# Side-chain substitutions in a minibinder against a photolyase domain

A protein surface that mixes hydrophobic side chains with exposed polar groups poses two problems at once. A binder must cover the nonpolar atoms closely, and it must replace the hydrogen bonds to water that polar atoms lose on burial. The target here, the photolyase/cryptochrome alpha/beta domain of deoxyribodipyrimidine photo-lyase from Vibrio cholerae serotype O1, presented such a surface along a strand and its neighboring helices.

Target sequence: MRLVWFRRDLRSFDNTALTAALNSGDPVAAMYIATPEQWHQHHLAPIQADLIWRRLAELQQELAALNVPLFYQQVADFQAAAVAVSQLAKTLNATQVLANRDYELDEQQRDQLAQQLLSEQGIIWSAFDDKCV

Starting sequence of the 72-residue minibinder: GRESNLRIAKIAVAVARKNSNAPEYYYELLELIFLKYIDENPDATEEEFIEYAAQFMNNPLAEKFREELRRQ

Here is the predicted structure of the unmutated complex.
């Protein structure tokens, strides 16, 4: 099992982490983790949150066509998000978690914690550069 | 407790299956997620488990889940 952790890259096309997972030959699952209280603290407008929700619904249908289940989870903050992805990966018996790299400080700290927790369970963390040049 | 949380988990998966359009193995995996939590948290209250299960749901689905719990 490979687990793709979607963050800001909510697309099924031209997605480096998703493509790498699909090319593995193993079953693929995906997850998205919402932190709505932290969104308010960082001044994310309600209309931006609604756009994320509508995109997630579309993405779920796109991934279903690829036989990739998309799990949604809502947690309090970025630390809880790192814990949640680690716990889901373990529960699903995933051998690898794949994500497209985030470059902001708080997101990098979240991903460092996720990598540490995954490593403690023998699960590979793979981050990809998925940006246009 | 454990026995009541197992019943709530079945309801959560049933509500998700009825109100979502996902591959069948999604619901099998969702059930495994809930069963694992129950096994690891034998002292979890019903409300603690309901809050955990609801984390895996968007707001419309979570409301349908809570509504179904009230009917039972």

All structures and binding effects below are model predictions, and experiments might show otherwise. Each mutant was made from, and compared with, the running best, initially the starting design.

## Tyr25 to Met and Phe56 to Thr

Binder Tyr25, in helix 2, lay against target Asn67 and Pro69 and hydrogen-bonded to the Asn67 backbone. Binder Phe56, in helix 3, rested on target Gln73. When assessed, the double mutant was predicted to underperform the running best severely. It could not be placed reliably on the target. Lost aromatic packing may explain this, but the substitutions were not separated.

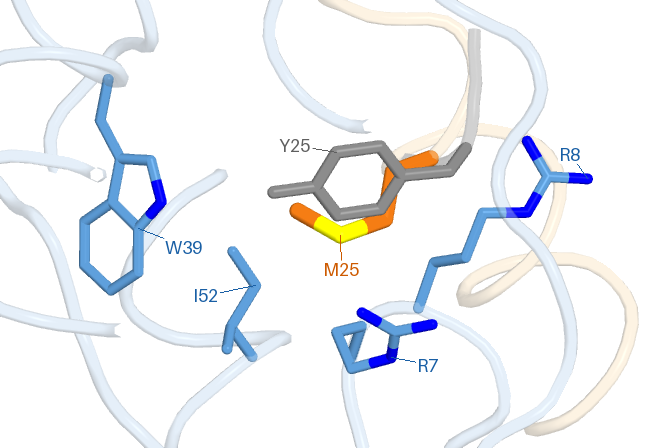
Tyr25 to Met, with the old binder overlaid on the new pose: old side chain gray, new one orange, and target Arg7, Arg8, Trp39 and Ile52 blue. These views use one predicted model apiece and draw its polar contacts as dashes; the text follows the consensus of the predictions, so the two can differ.

## Phe56 to His

Here only the phenyl ring resting on target Gln73 was replaced. According to the model, histidine likely diminished binding. No dependable pose emerged, suggesting that a smaller, more polar ring could not supply the same packing.

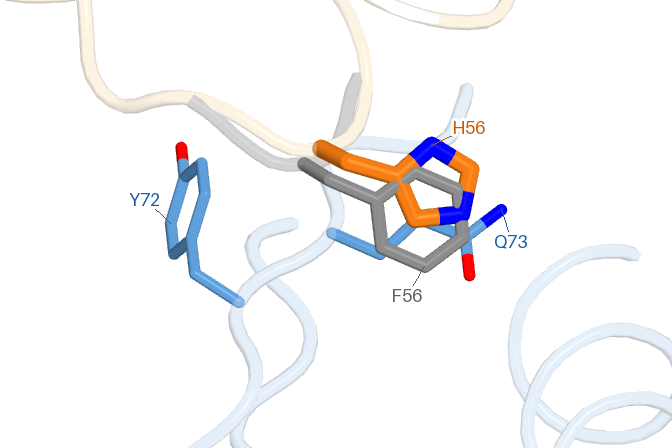
Phe56 to His, beside target Tyr72 and Gln73.

## Tyr26 to Thr and Gln55 to Ser

Binder Tyr26, in helix 2, contacted target Pro69 and Phe71. Binder Gln55, in helix 3, hydrogen-bonded to target Gln73 and, backbone to backbone, to Gln74. Against the target, the doubly substituted form was predicted to perform better, and it became the running best.

Ser55 preserved the hydrogen bonds, while Thr26 touched target Pro69 and, in later models, Phe71 too. Shorter side chains may have let the helices settle more easily against the strand, although neither substitution could be credited alone.

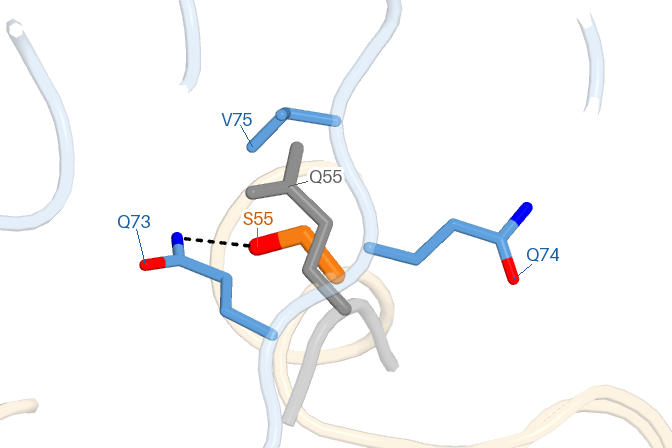
Gln55 to Ser, beside target Gln73, Gln74 and Val75.

## Pro23 to Ser

Binder Pro23, in the loop before helix 2, leaned on target Ala64. With serine there, predicted affinity went up, and the substitution was carried forward. Ser23 made no persistent target contact, so its contacts did not explain the gain. Proline restricts backbone geometry, and removing it perhaps allowed the loop to relax.

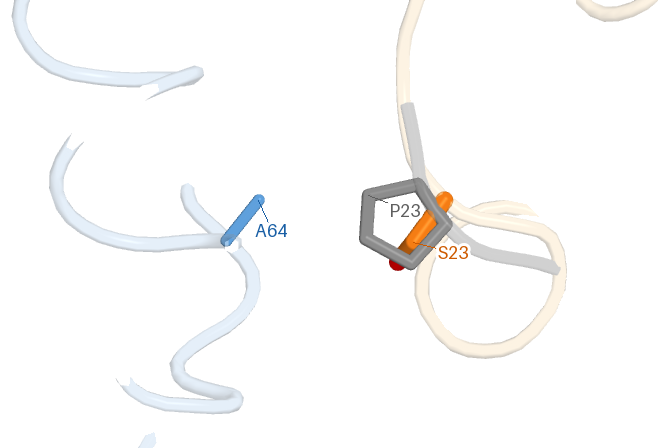
Pro23 to Ser, near target Ala64.

## Thr26 to Tyr and Ser55 to Phe

Binder Thr26 touched target Pro69 and Phe71, and binder Ser55 hydrogen-bonded to target Gln73 and Gln74. On assessment, the mutant fell far below the running best in predicted binding.

Tyr26 kept the same partners, but Phe55 merely lay against the two glutamines. Elsewhere, despite some new packing, binder Ile33 lost contact with target Leu88 and Thr91. The missing hydrogen bonds were a plausible cause, though bulk at position 26 may have contributed.

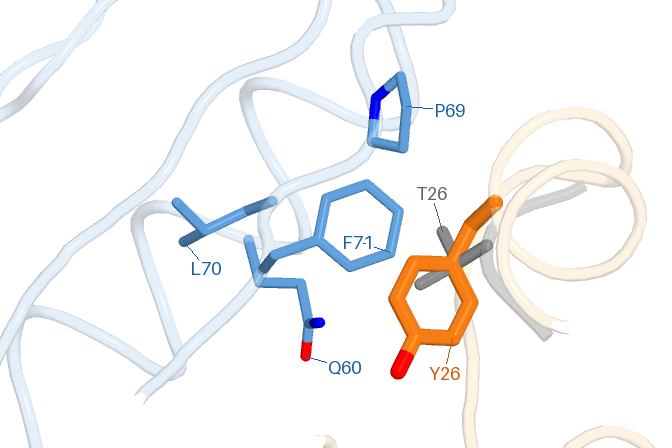
Thr26 to Tyr, with target Gln60, Pro69, Leu70 and Phe71.

## Ser23 to Asp and Lys36 to Asp

Binder Ser23 had no regular partner, whereas Lys36, in helix 2, lay against target Thr91 and hydrogen-bonded to its backbone. The model indicated that the pair likely had no effect on binding, and it was not kept.

Asp23 remained unengaged, and Asp36 hydrogen-bonded to target Gln87 and Thr91. These partners are neutral, which may explain why reversing the charge was tolerated.

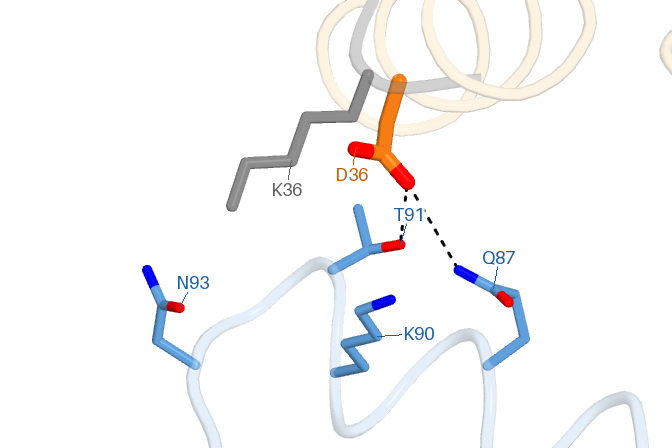
Lys36 to Asp, with target Gln87, Lys90, Thr91 and Asn93.

## Leu29 to Phe

Binder Leu29, in helix 2, sat against target Pro69 and Phe71. The phenylalanine form was predicted to perform far worse than the running best, and its position on the target was uncertain. Both residues are hydrophobic, so the likely difficulty was shape: a broad, rigid ring may not have fitted where leucine did.

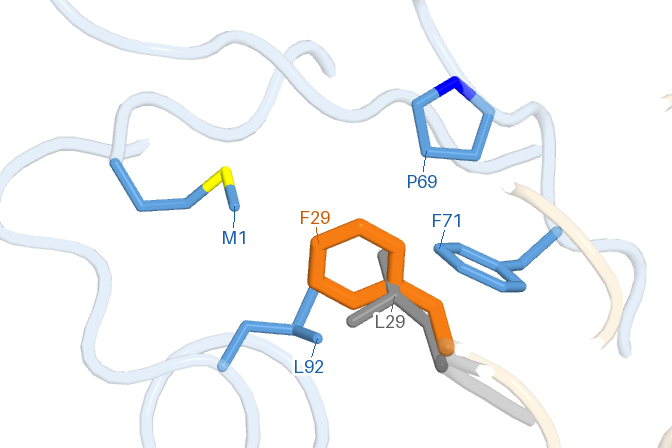
Leu29 to Phe, with target Met1, Pro69, Phe71 and Leu92.

## Ser55 to Asn

Binder Ser55 hydrogen-bonded to target Gln73 and to the Gln74 backbone. With asparagine in its place, computed affinity went down sharply. The backbone bond survived, but the bond to Gln73 did not, and binder Asn21 lost its backbone hydrogen bond to target Gln61.

Both the shorter serine and the longer glutamine had bonded to target Gln73. Asparagine therefore probably suffered from the placement of its polar group rather than from size alone.

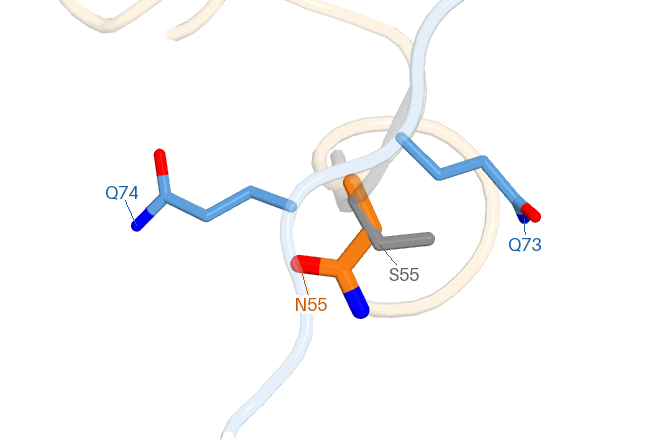
Ser55 to Asn, beside target Gln73 and Gln74.

## Ile33 to Val

Binder Ile33, in helix 2, nestled among target Phe71, Leu88, Thr91 and Leu92. Assessed with valine there, the binder was predicted to perform like the running best, so isoleucine stayed. Val33, one carbon smaller, retained Leu88 and Thr91 of those partners. The lost contacts apparently contributed little.

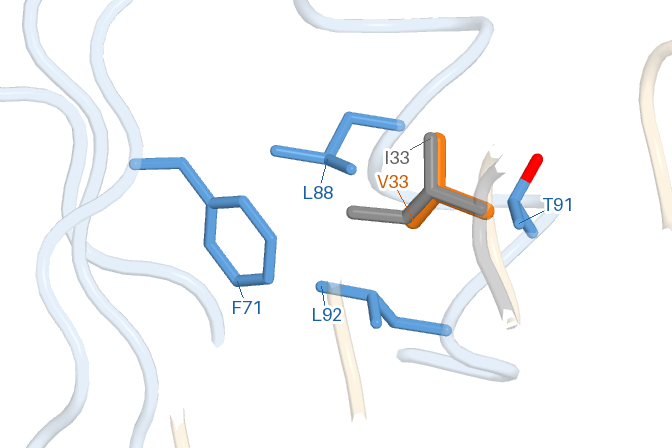
Ile33 to Val, with target Phe71, Leu88, Thr91 and Leu92.

## Leu30 to Trp and Ile33 to Asn

Binder Leu30, also in helix 2, touched target Phe71, part of the largely hydrophobic patch under binder Ile33. From what the model said, these substitutions likely diminished binding greatly. No trustworthy pose was obtained. Tryptophan may have crowded the interface, asparagine may have buried an unsatisfied amide, or both.

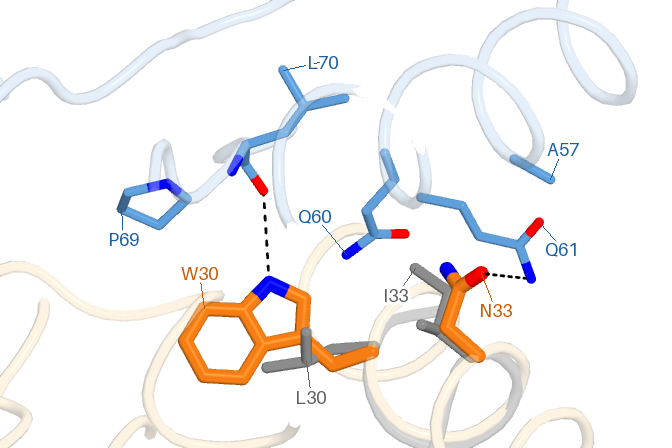
Leu30 to Trp and Ile33 to Asn, with the old binder overlaid on the new pose near target Ala57, Gln60, Gln61, Pro69 and Leu70.

## Thr26 to Phe

Binder Thr26 met target Pro69 and Phe71 with a compact side chain. Against the target, the phenylalanine form was expected to perform worse than the running best.

The ring additionally reached target Leu70, but hydrogen bonds vanished between binder Ser55 and target Gln73, and between binder Lys36 and target Thr91. The added bulk probably shifted the binder, gaining local packing at the expense of more distant bonds.

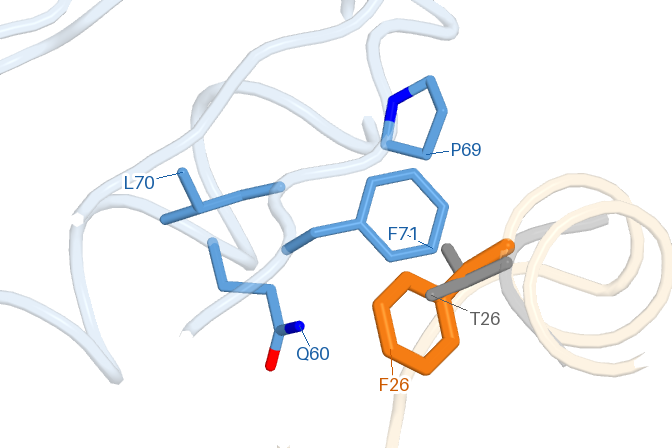
Thr26 to Phe, with target Gln60, Pro69, Leu70 and Phe71.

## Phe49 to Val

Binder Phe49, in helix 3, had no lasting contact with the target. Under this substitution, predicted affinity held steady, and the running best was unchanged. Val49 likewise stayed out of the interface, which probably explained the tolerance.

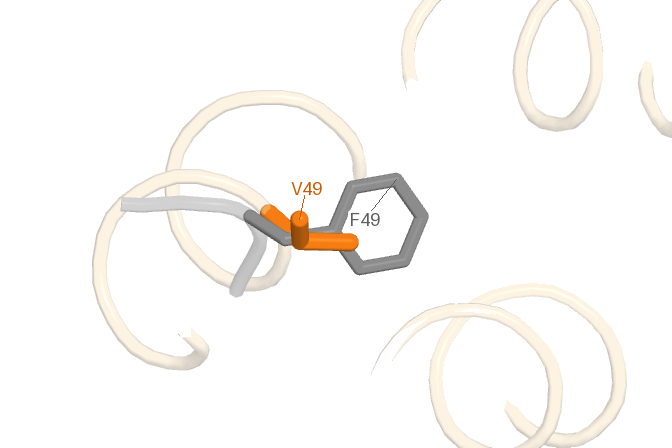
Phe49 to Val, with no target residue near enough to be drawn.

## Leu6 to Val and Ile33 to Val

Binder Leu6, in helix 1, lacked a consistent target partner, while Ile33 touched target Phe71, Leu88, Thr91 and Leu92. When assessed, this mutant roughly matched the running best in predicted binding and was not retained. Val6 gained no partner, and Val33 again kept target Leu88 and Thr91, apparently enough to cover the patch.

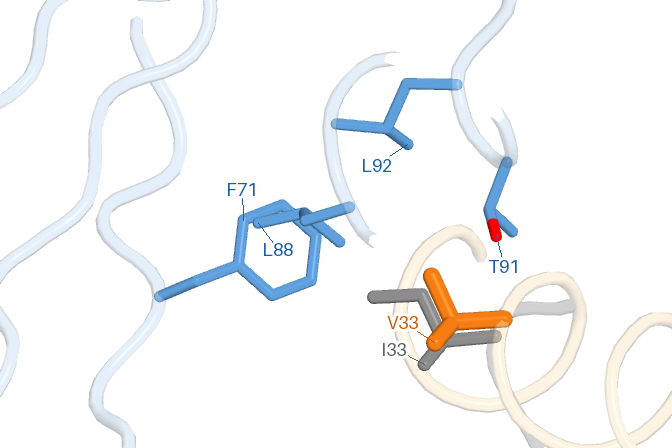
Ile33 to Val, beside target Phe71, Leu88, Thr91 and Leu92.

## Ala22 to His and Ser55 to Asn

Binder Ala22, a loop residue, only grazed target Gln60, while binder Ser55 hydrogen-bonded to target Gln73 and Gln74. By the model's account, the pair likely weakened binding a great deal.

His22 formed a hydrogen bond to target Gln60, but Asn55 again lacked the bond to Gln73. Asparagine alone had produced a large predicted loss, so it was the probable cause, and histidine did not offset it.

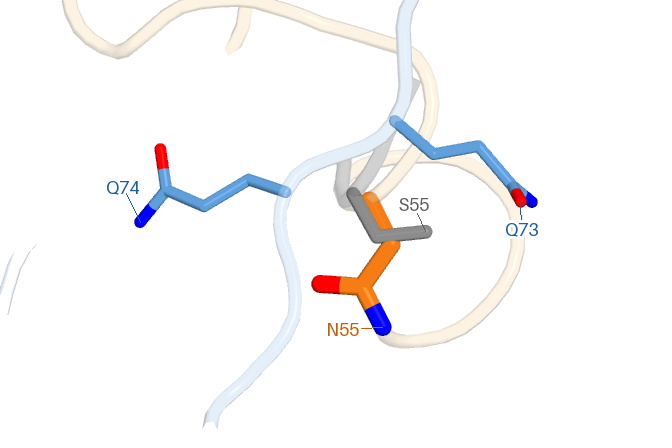
Ser55 to Asn, with target Gln73 and Gln74.

## Thr26 to Ile and Phe56 to Gln

Binder Thr26 lay against target Pro69 and Phe71, and binder Phe56 against target Gln73. This form was predicted to perform far worse than the running best. Like the earlier mutants lacking Phe56, it had no reliable pose. That pattern implicated the lost phenyl ring, although isoleucine was not tested separately.

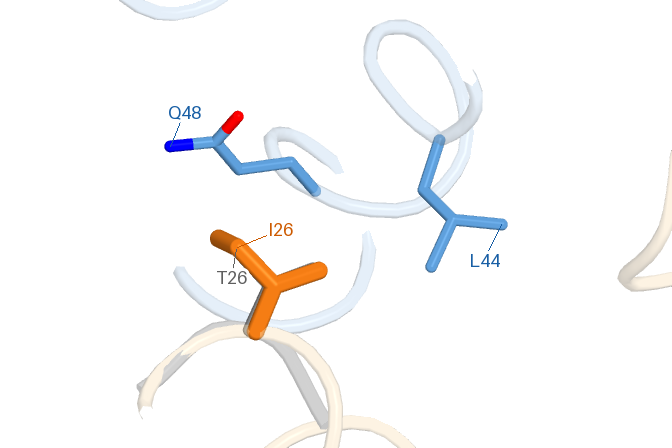
Thr26 to Ile, with the old binder overlaid on the new pose near target Leu44 and Gln48.

## Ser55 to Tyr

Binder Ser55, hydrogen-bonded to target Gln73 and Gln74, was exchanged for another hydroxyl-bearing residue. With tyrosine, modelled affinity went down steeply.

Tyr55 spread across target Gln73, Gln74 and Val75 and kept the backbone bond, but the hydrogen bond to Gln73 was gone. Its hydroxyl presumably lay too far out to replace that of serine, and the extra packing did not compensate.

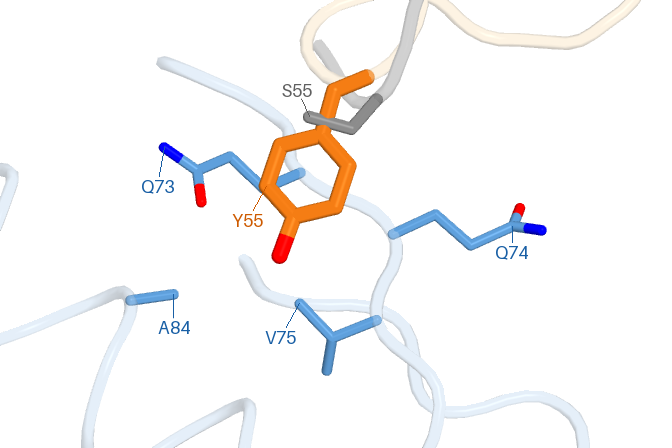
Ser55 to Tyr, with target Gln73, Gln74, Val75 and Ala84.

## Tyr52 to His and Asn58 to Tyr

Binder Tyr52, in helix 3, just brushed target Gln73, and binder Asn58, in the following loop, rested on target Trp53. Assessed with both substitutions, the binder was predicted to outperform the running best, and both were kept.

His52 remained marginal, whereas Tyr58 lay against target Trp53 and Tyr72 and hydrogen-bonded to target Asp50. Tyrosine suits such a site, offering a ring to aromatic neighbors and a hydroxyl to a carboxylate. It was the likelier source of the gain, but no mutant isolated it.

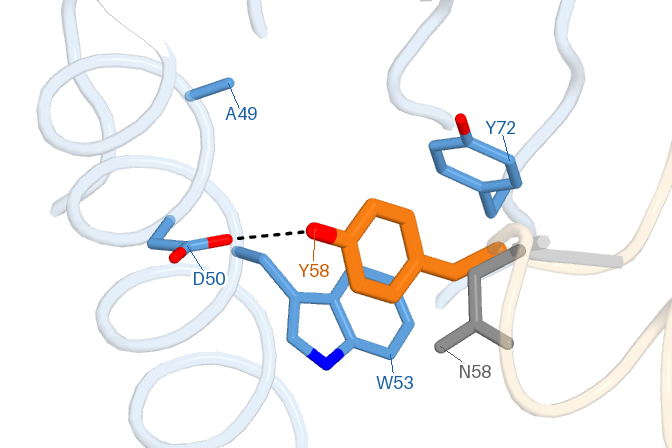
Asn58 to Tyr, with target Ala49, Asp50, Trp53 and Tyr72.

## The resulting design and the preferences of the site

The best design overall combined Pro23 to Ser, Tyr26 to Thr, Tyr52 to His, Gln55 to Ser and Asn58 to Tyr. It was predicted to bind far better than the starting design, with a confidently modelled interface.

Final sequence: GRESNLRIAKIAVAVARKNSNASEYTYELLELIFLKYIDENPDATEEEFIEHAASFMYNPLAEKFREELRRQ

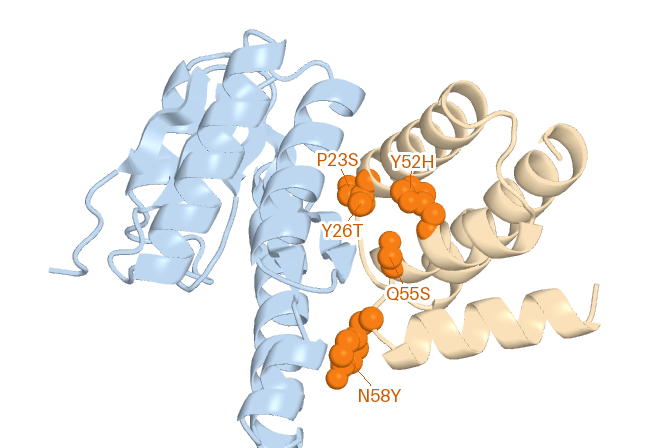
The whole final complex, with the target pale blue, the binder pale orange and side chains that differ from the start shown as orange spheres.

Along binder helix 2, the predictions favored modest side chains over target Pro69, Phe71 and Leu88: threonine at position 26, leucine at 29, and isoleucine or valine at 33. Binder Tyr25 also covered target Pro69, although it was never varied alone. Binder position 36 accepted either lysine or aspartate as a partner for target Thr91, and the preceding loop did better with serine than proline at position 23.

Around binder helix 3, the predictions favored serine at 55, hydrogen-bonded to target Gln73 and the Gln74 backbone, with phenylalanine beside it at 56. Tyrosine at 58, tested only together with His52, complemented target Asp50, Trp53 and Tyr72.

The predictions argued against aromatic rings at binder positions 26, 29 and 55, asparagine at 55, smaller polar residues at 56, and the combination of Trp30 with Asn33. Added contact generally did not improve predicted binding when it cost the hydrogen bond to target Gln73.